Scientist: The target is a leucine-rich repeat domain-containing protein from Paenibacillus, possibly just one domain of it: MSHRLDAMYNNHIKEIPDQLFLHDELEVLNYAGNEIEQLSENIGRLVHLRMLDLGHNRLKVLPESIGGLQGLDSFLYLSNWPSCQSIWAL

The starting design is an 89-residue minibinder: MRWLRRLVENRLKRMPDDEVELIVISKEGVLLDETVSKDEALRVIDEIIEDLESSFDPDNRYGVALQAGEGKPTIPEYGYYVLIRERRQ

Predicted structure:
């Protein structure tokens, strides 16, 4: 139960490791403020995900499998590629 | 950006009322804050998607935030913030 959350925000992460997507019990995934350039289609395996924050990264596109995350209540994808300026600089 | 439309469709299916409160914000301020039907909400989402896709410039920043329920509206520097809430009397 304590492993329903993975929060690694404000780091220098360049990719979310594929092994993370084996944890289909995850409900919260917060990787905001990193250097992520691509997101695996395997994100769609996290069928219990309620919150996904990918803001302030370097993502150009998102996989279509995100659209199948039926439980998602909060999804943040602001201030991504091509600029690194963030809304927090306001 | 078919994933955005699908996310909104799936969220709307979970909501009990025929209508929802839809709030849309851009850097220019609040673009919409109305109670709308679910079909109208999807039409607004389609317009947002069309705008984001028609603004193609590989050097431009874009993005979208989607929240449901108790989200706190934020003015985005780029793109759109979308909040969908249950209608309140």
């Amino acid at each position: 139960m304590s492993h329903r959350l993975d929060a690694m925000y404000n780091n220098h992460i360049k990719e979310i490791p594929d092994q993370l997507f084996l944890h289909d019990e995850l409900e919260v995934l917060n990787y905001a403020g990193n250097e992520i350039e691509q997101l695996s289609e395997n994100i769609g395996r996290l069928v219990h995900l309620r919150m996904l924050d990918l803001g302030h990264n370097r993502l150009k596109v998102l996989p279509e499998s995100i659209g199948g995350l039926q439980g998602l209540d909060s999804f943040l994808y602001l201030s991504n590629w091509p600029s690194c300026q963030s809304i927090w600089a306001l | 950006m078919r994933w955005l439309r699908r996310l909104v469709e799936n969220r709307l299916k979970r909501m009990p009322d025929d209508e929802v409160e839809l709030i849309v914000i851009s850097k220019e301020g609040v673009l919409l804050d109305e109670t709308v039907s679910k079909d109208e909400a999807l039409r607004v989402i389609d317009e947002i998607i069309e705008d984001l896709e028609s603004s193609f410039d590989p050097d431009n920043r874009y993005g979208v935030a989607l929240q449901a329920g108790e989200g706190k509206p934020t003015i985005p520097e780029y793109g759109y913030y979308v909040l969908i809430r249950e209608r309140r009397q």

Where do they meet?

Colleague: All the structures and binding outcomes here come from computation, not measurement. The binder's first helix lays Trp3 and Leu7 against a largely hydrophobic patch that includes target Leu62, Ile66, Leu72 and Phe75. Further along, binder Arg11 and Arg14 form salt bridges with target Asp73.

The binder's third strand pairs with the target backbone, its Val64, Leu66 and Ala68 hydrogen bonding to target Tyr77, Phe75 and Asp73, respectively. From the binder's loops, Tyr62 reaches target Lys60 and Tyr77, and Pro76 rests against target Leu78.

Scientist: What happens with the binder swaps R11K+E77I?

Colleague: Predicted binding is much weaker. Binder Arg11 pairs with target Asp73, while Glu77, in a binder loop, only grazes target Ile87. Lysine keeps the positive charge with less reach, and isoleucine removes a negative one. The variant cannot be placed reliably, so its contacts offer no explanation. The starting design remains the incumbent, the best so far.

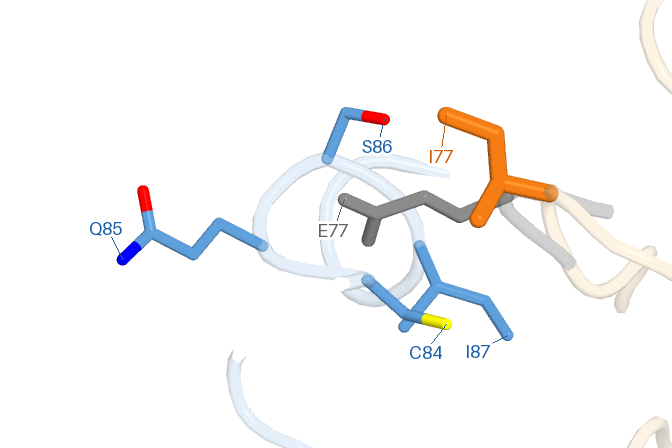
E77I near target Gln85 and Ile87, with the old side chain gray, the new one orange and target residues blue. These views use one predicted model apiece and draw its polar contacts as dashes; the text counts only contacts that most of the models share.

Scientist: What about L7F+R14I, both in the first helix?

Colleague: This variant is inferior by the score, and its placement is uncertain. Binder Leu7 fits among target Ile66, Gly67, Leu69 and Leu72, where a rigid ring may be awkward. Isoleucine also cannot reproduce binder Arg14's salt bridge to target Asp73 or its hydrogen bond to the target Gln70 backbone.

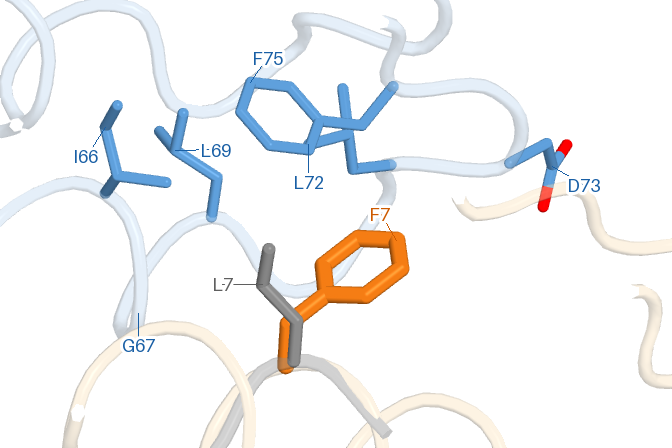
L7F among target Ile66, Leu69, Leu72 and Phe75, with the variant overlaid on the earlier pose.

Scientist: How does R11M+F56R fare?

Colleague: It is expected to be a much stronger binder and becomes the incumbent. Binder Met11 lies against target Asp73 in place of the old salt bridge. Binder Leu7 gains contact with target Phe75, and binder Arg14 adds a hydrogen bond to the target Leu72 backbone. Perhaps one arginine suffices beside that aspartate. Binder position 56, in the second helix, makes no lasting contact before or after, but an indirect contribution remains possible.

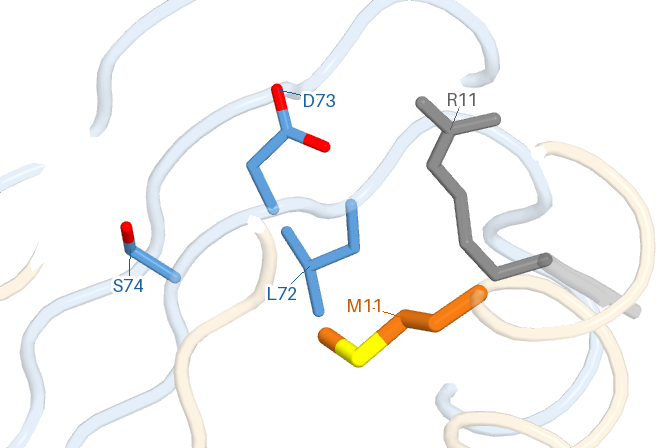
R11M beside target Leu72, Asp73 and Ser74.

Scientist: And L66I+Y78E+G79S, in the third strand and a later loop?

Colleague: The modelled interface deteriorates. Binder Ile66 keeps the backbone bond to target Phe75. Binder Tyr78's faint contacts with target Leu78, Ser79 and Asn80 give way to a glutamate against target Trp81, and the new serine skims target Leu78. These contacts do not clearly explain the decline.

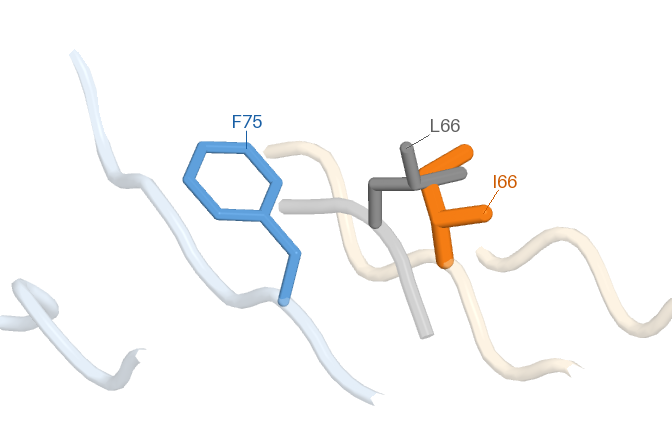
L66I next to target Phe75.

Scientist: What does N10H+L66N do?

Colleague: It makes predicted binding far weaker, with no dependable arrangement of the complex. In the incumbent, binder Asn10 hydrogen bonds to the target Gly67 backbone and touches target Gln70, a geometry histidine may not match. Asparagine at binder position 66 is polar and less suited to a strand than leucine, which could unsettle the pairing with target Phe75.

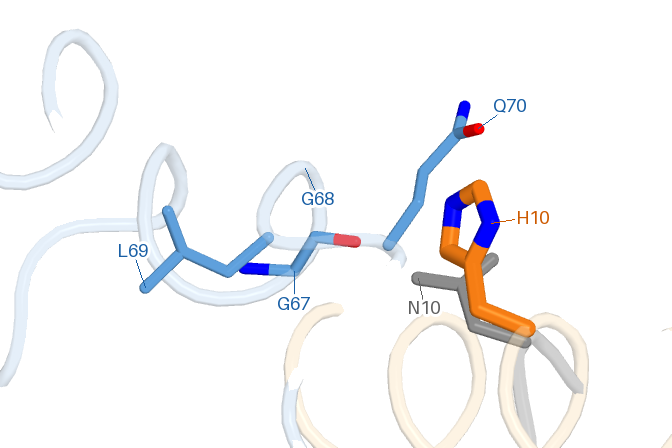
N10H near target Gly67 and Gln70, with the variant superimposed on the earlier pose.

Scientist: Suppose the swaps are R61P+Q67F+I75P.

Colleague: The modelled interface improves, and this becomes the incumbent. Binder Pro61 meets target Trp81, where arginine had no consistent partner. Binder Phe67 keeps glutamine's contact with target Ser74 and exchanges target Trp88 for Leu76. Both new contacts join nonpolar surfaces, which may outweigh the loss of binder Tyr62's hydrogen bond to target Lys60. Binder position 75 stays out of regular contact.

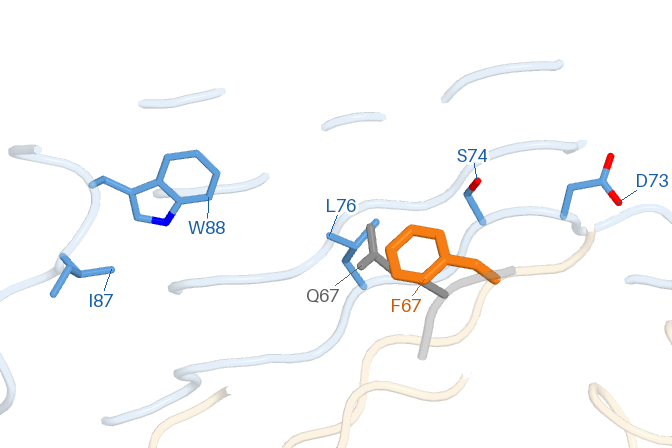
Q67F with target Ser74, Leu76 and Trp88.

Scientist: How about R2H+L66S?

Colleague: That is far inferior by the score. Binder position 2 loses only a glancing contact with target Glu64. Binder Leu66, however, both pairs with and leans against target Phe75, whereas serine bonds to the backbone of target Leu52 and Asp73 in a different pose. The leucine may help hold the strand in register.

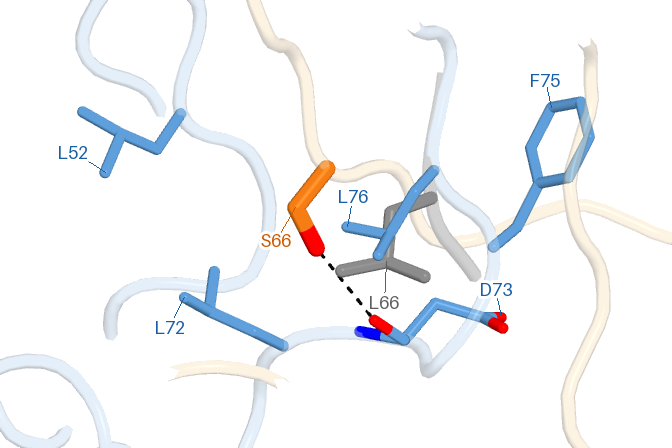
L66S with target Leu52, Asp73 and Phe75, the old binder overlaid on the new pose.

Scientist: What comes of Y62E+V64M?

Colleague: A much weaker binder is expected. Binder Tyr62's light contacts with target Lys60 and Tyr77 become a glutamate's light contact with target Leu78. Binder Met64 retains the backbone bond to target Tyr77 but loses valine's packing there, so a compact, branched side chain may fit better. A new hydrogen bond from binder Arg6 to target Glu64 does not compensate.

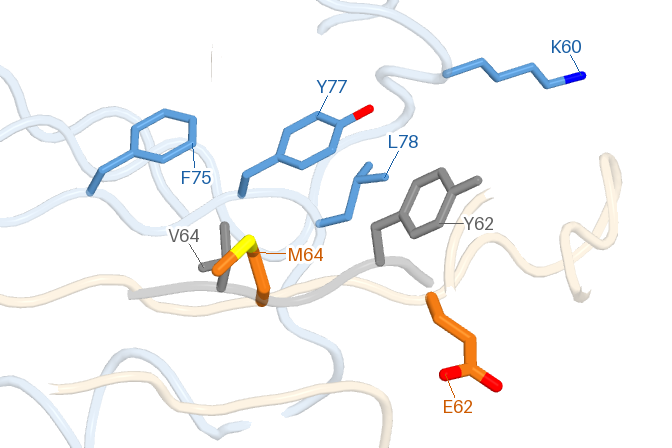
V64M and Y62E near target Lys60, Tyr77 and Leu78.

Scientist: And S54R+D59G?

Colleague: Predicted binding is essentially unchanged, so the incumbent stays. Binder position 54, in the second helix, has no regular target partner either way. Glycine removes binder Asp59's contact with target Trp81, suggesting that this loop contact is dispensable here.

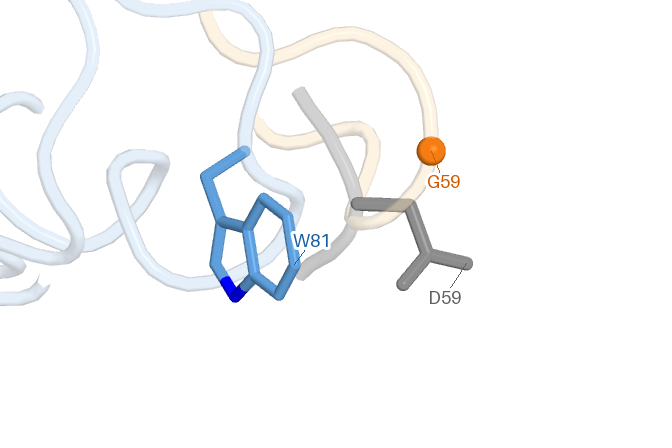
D59G beside target Trp81.

Scientist: Where does R56L+L66F land?

Colleague: The modelled interface deteriorates sharply. Binder Phe66 keeps both the backbone bond and the packing with target Phe75, but the pose moves. Binder Met11 leaves target Asp73, while binder Arg6 gains a bond to target Glu64. The larger ring may displace the binder, though the swap at position 56 could matter even without touching the target.

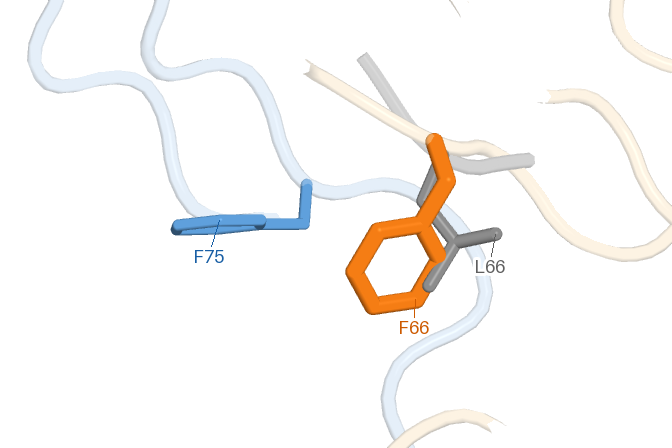
L66F alongside target Phe75.

Scientist: What is the result of P61S+A65L?

Colleague: By the score, it is greatly inferior. Binder Pro61 sits against target Trp81, whereas serine only brushes that residue and its neighbours. Binder Leu65 adds target Leu76 to alanine's contact with target Leu78. Extra hydrophobic contact is no guarantee of a gain: leucine may crowd the strand, or the loop may miss proline's rigidity.

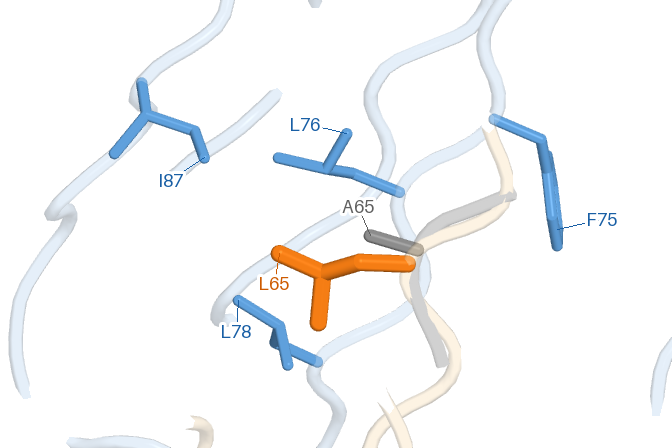
A65L near target Leu76 and Leu78.

Scientist: What about P58Q+N60R, where the second helix meets a loop?

Colleague: Predicted binding is stronger, making this the incumbent. Neither original residue engages the target consistently, nor does the glutamine, and the arginine merely grazes target Trp81. The gains appear elsewhere. Binder Tyr62 recovers its bond to the target Lys60 backbone and meets target Trp81, while binder Tyr78 bonds to the target Ser79 backbone. The swaps may let the loops settle more favorably.

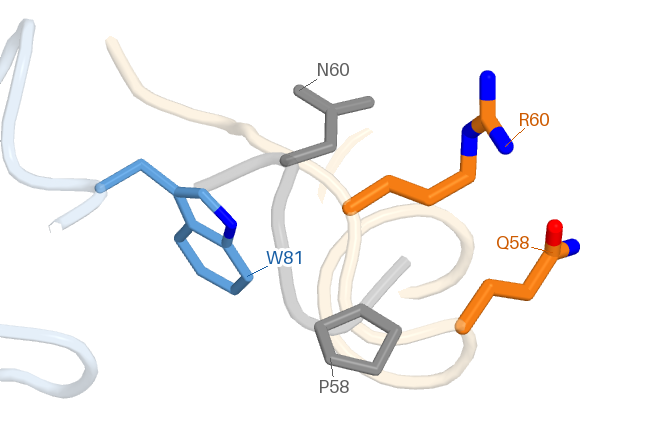
N60R and P58Q with target Trp81.

Scientist: How does M11I+D59V+L66G compare?

Colleague: It is expected to be a far weaker binder, and its position is unresolved. The replaced residues contact target Asp73, Trp81 and Phe75, respectively. Glycine removes the leucine side chain and may loosen the strand, while isoleucine favors a helix less than methionine does. Neither effect can be separated from that of the valine.

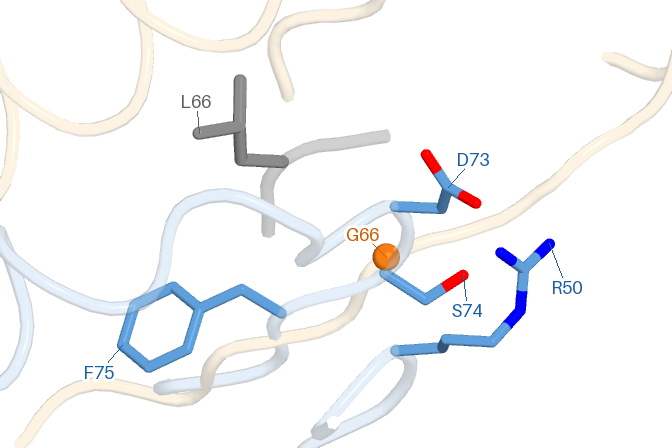
L66G near target Ser74 and Phe75, with the variant placed on the earlier pose.

Scientist: And L7K+D59E+R60W?

Colleague: Predicted binding is much weaker, without a trustworthy pose. Binder Leu7 nestles among target Ile66, Gly67, Leu72 and Phe75, where burying lysine's charge would probably be costly. The other swaps alter the loop beside target Trp81 and may contribute too.

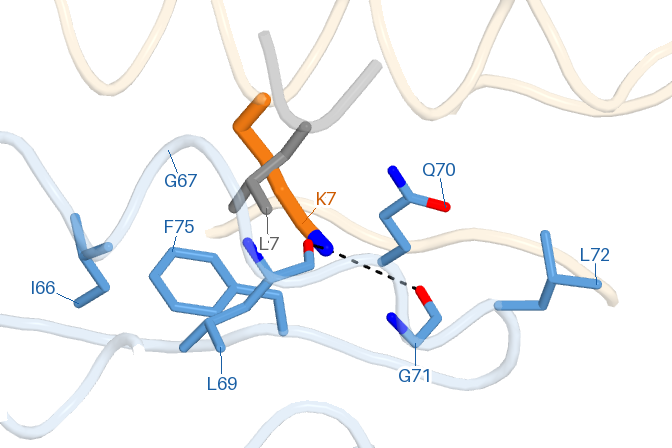
L7K amid target Ile66, Leu72 and Phe75.

Scientist: What if adjacent loop residues change together, as in R60I+P61Y+Y62D?

Colleague: The variant is inferior by the score. Binder Tyr62 hydrogen bonds to target Lys60 and Tyr77 and lies against target Tyr77 and Trp81; the short, charged aspartate keeps none of this. Binder position 61 moves from target Trp81 to target Lys60 and Asn80, while the isoleucine remains peripheral. Binder Leu66 also loses its packing with target Phe75, suggesting a disturbance beyond the loop.

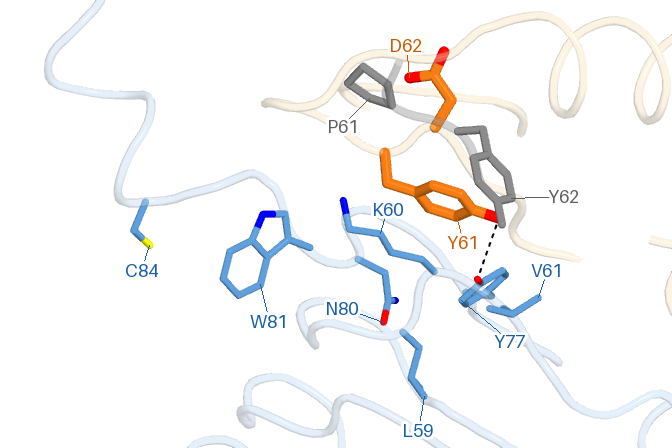
P61Y and Y62D with target Lys60, Tyr77, Asn80 and Trp81.

Scientist: What happens with Y62D+V64L?

Colleague: Here the modelled interface deteriorates severely. Aspartate exchanges the tyrosine's network for marginal contacts with target Ser79 and Asn80. Binder Leu64 keeps the backbone bond to target Tyr77 and reaches target Phe75, but binder Leu66 stops packing there, and binder Pro76 and Tyr78 lose contacts too. Binder Arg56 picks up bonds to target Lys60 and Tyr77, apparently too little to offset those losses.

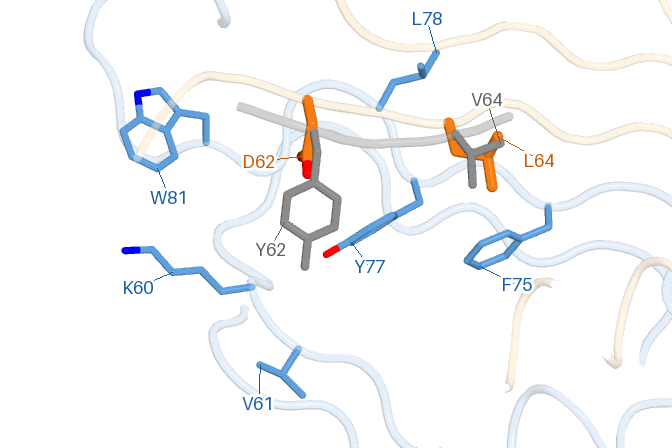
V64L and Y62D near target Lys60, Phe75, Tyr77 and Trp81.

Scientist: How about R2K+R60N+P61R?

Colleague: A weaker binder is expected. Lysine skims target Glu64 just as arginine does. The other swaps restore the starting loop residues: binder Asn60 loses the slight touch on target Trp81, while binder Arg61 still lies against it. Binder Tyr62 no longer meets that tryptophan, which fits the idea that its neighbours help position it.

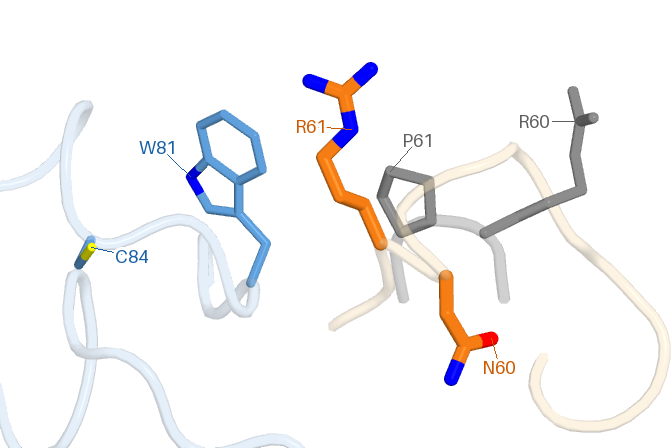
P61R and R60N beside target Trp81 and Cys84.

Scientist: What does D59W+G63L+F67L give?

Colleague: A design far inferior by the score. The pose shifts, and binder positions 59 and 61 both lose target Trp81. Binder Leu67 only grazes target Asp73, giving up phenylalanine's contacts with target Ser74 and Leu76. Binder Leu63 brushes target Phe75 instead of Tyr77 and Leu78. The loop may need glycine's flexibility, or the strand the broader ring.

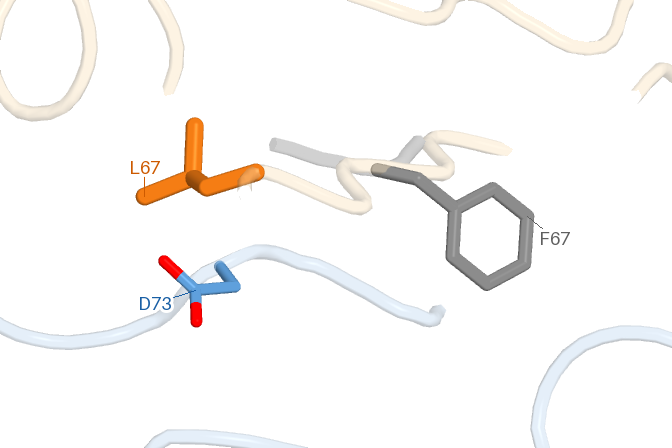
F67L near target Asp73, with the old binder superimposed on the new pose.

Scientist: And R6P+P76N?

Colleague: Predicted binding is weaker. Binder Pro6 still touches target Gly67, although proline can distort a helix. Binder Asn76 loses proline's nonpolar contact with target Leu78. Binder Tyr62 gains bonds to target Ser79, but it and binder Asp59 and Pro61 all part from target Trp81, which may be a poor trade.

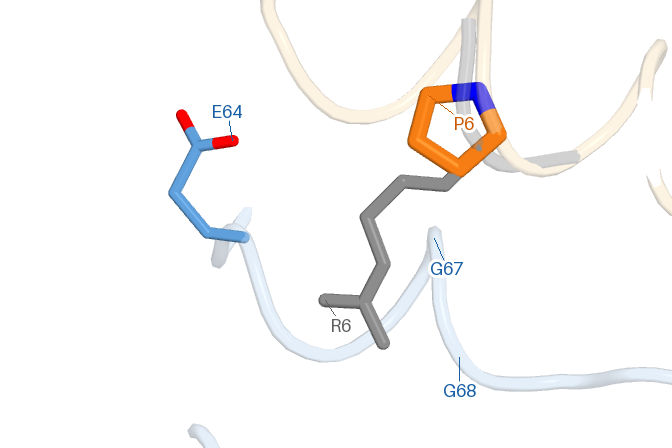
R6P with target Glu64, Gly67 and Gly68.

Scientist: Which design is best overall?

Colleague: The one carrying R11M+F56R, R61P+Q67F+I75P and P58Q+N60R. It has a confidently modelled interface and is expected to be a much stronger binder than the start.

Its sequence is: MRWLRRLVENMLKRMPDDEVELIVISKEGVLLDETVSKDEALRVIDEIIEDLESSRDQDRPYGVALFAGEGKPTPPEYGYYVLIRERRQ

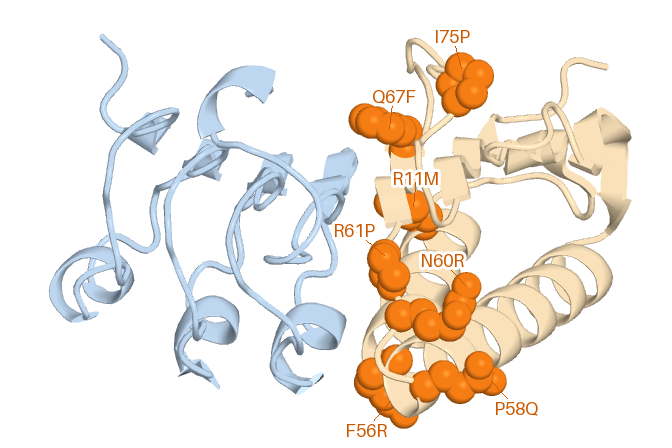
The whole final complex, with the target pale blue, the binder pale orange and side chains that differ from the start as orange spheres.

Scientist: So what does this target want from a binder?

Colleague: Every variant combines swaps, so individual preferences are inferences. On the binder's first helix, the predictions favor hydrophobic Trp3, which is never varied, and Leu7 against the patch around target Ile66 and Phe75. Polar binder Asn10 and Arg14 bond to the target backbone, and Arg14 supplies the salt bridge to target Asp73, with neutral binder Met11 alongside.

They also favor a binder strand paired with target Asp73 through Tyr77, carrying compact Val64 and Ala65, leucine at 66, and aromatic Phe67 against target Leu76. In the binder's loops, Pro61 and Tyr62 offer rings to target Trp81, Pro76 covers target Leu78, and Tyr62 and Tyr78 add hydrogen bonds.

The predictions argue against a charge or a ring at binder position 7, an acid at 62, and extra bulk at 63 to 65. Every variant replacing binder Leu66 also falls behind, even when its backbone bond survives, so side-chain shape appears to matter along with strand pairing.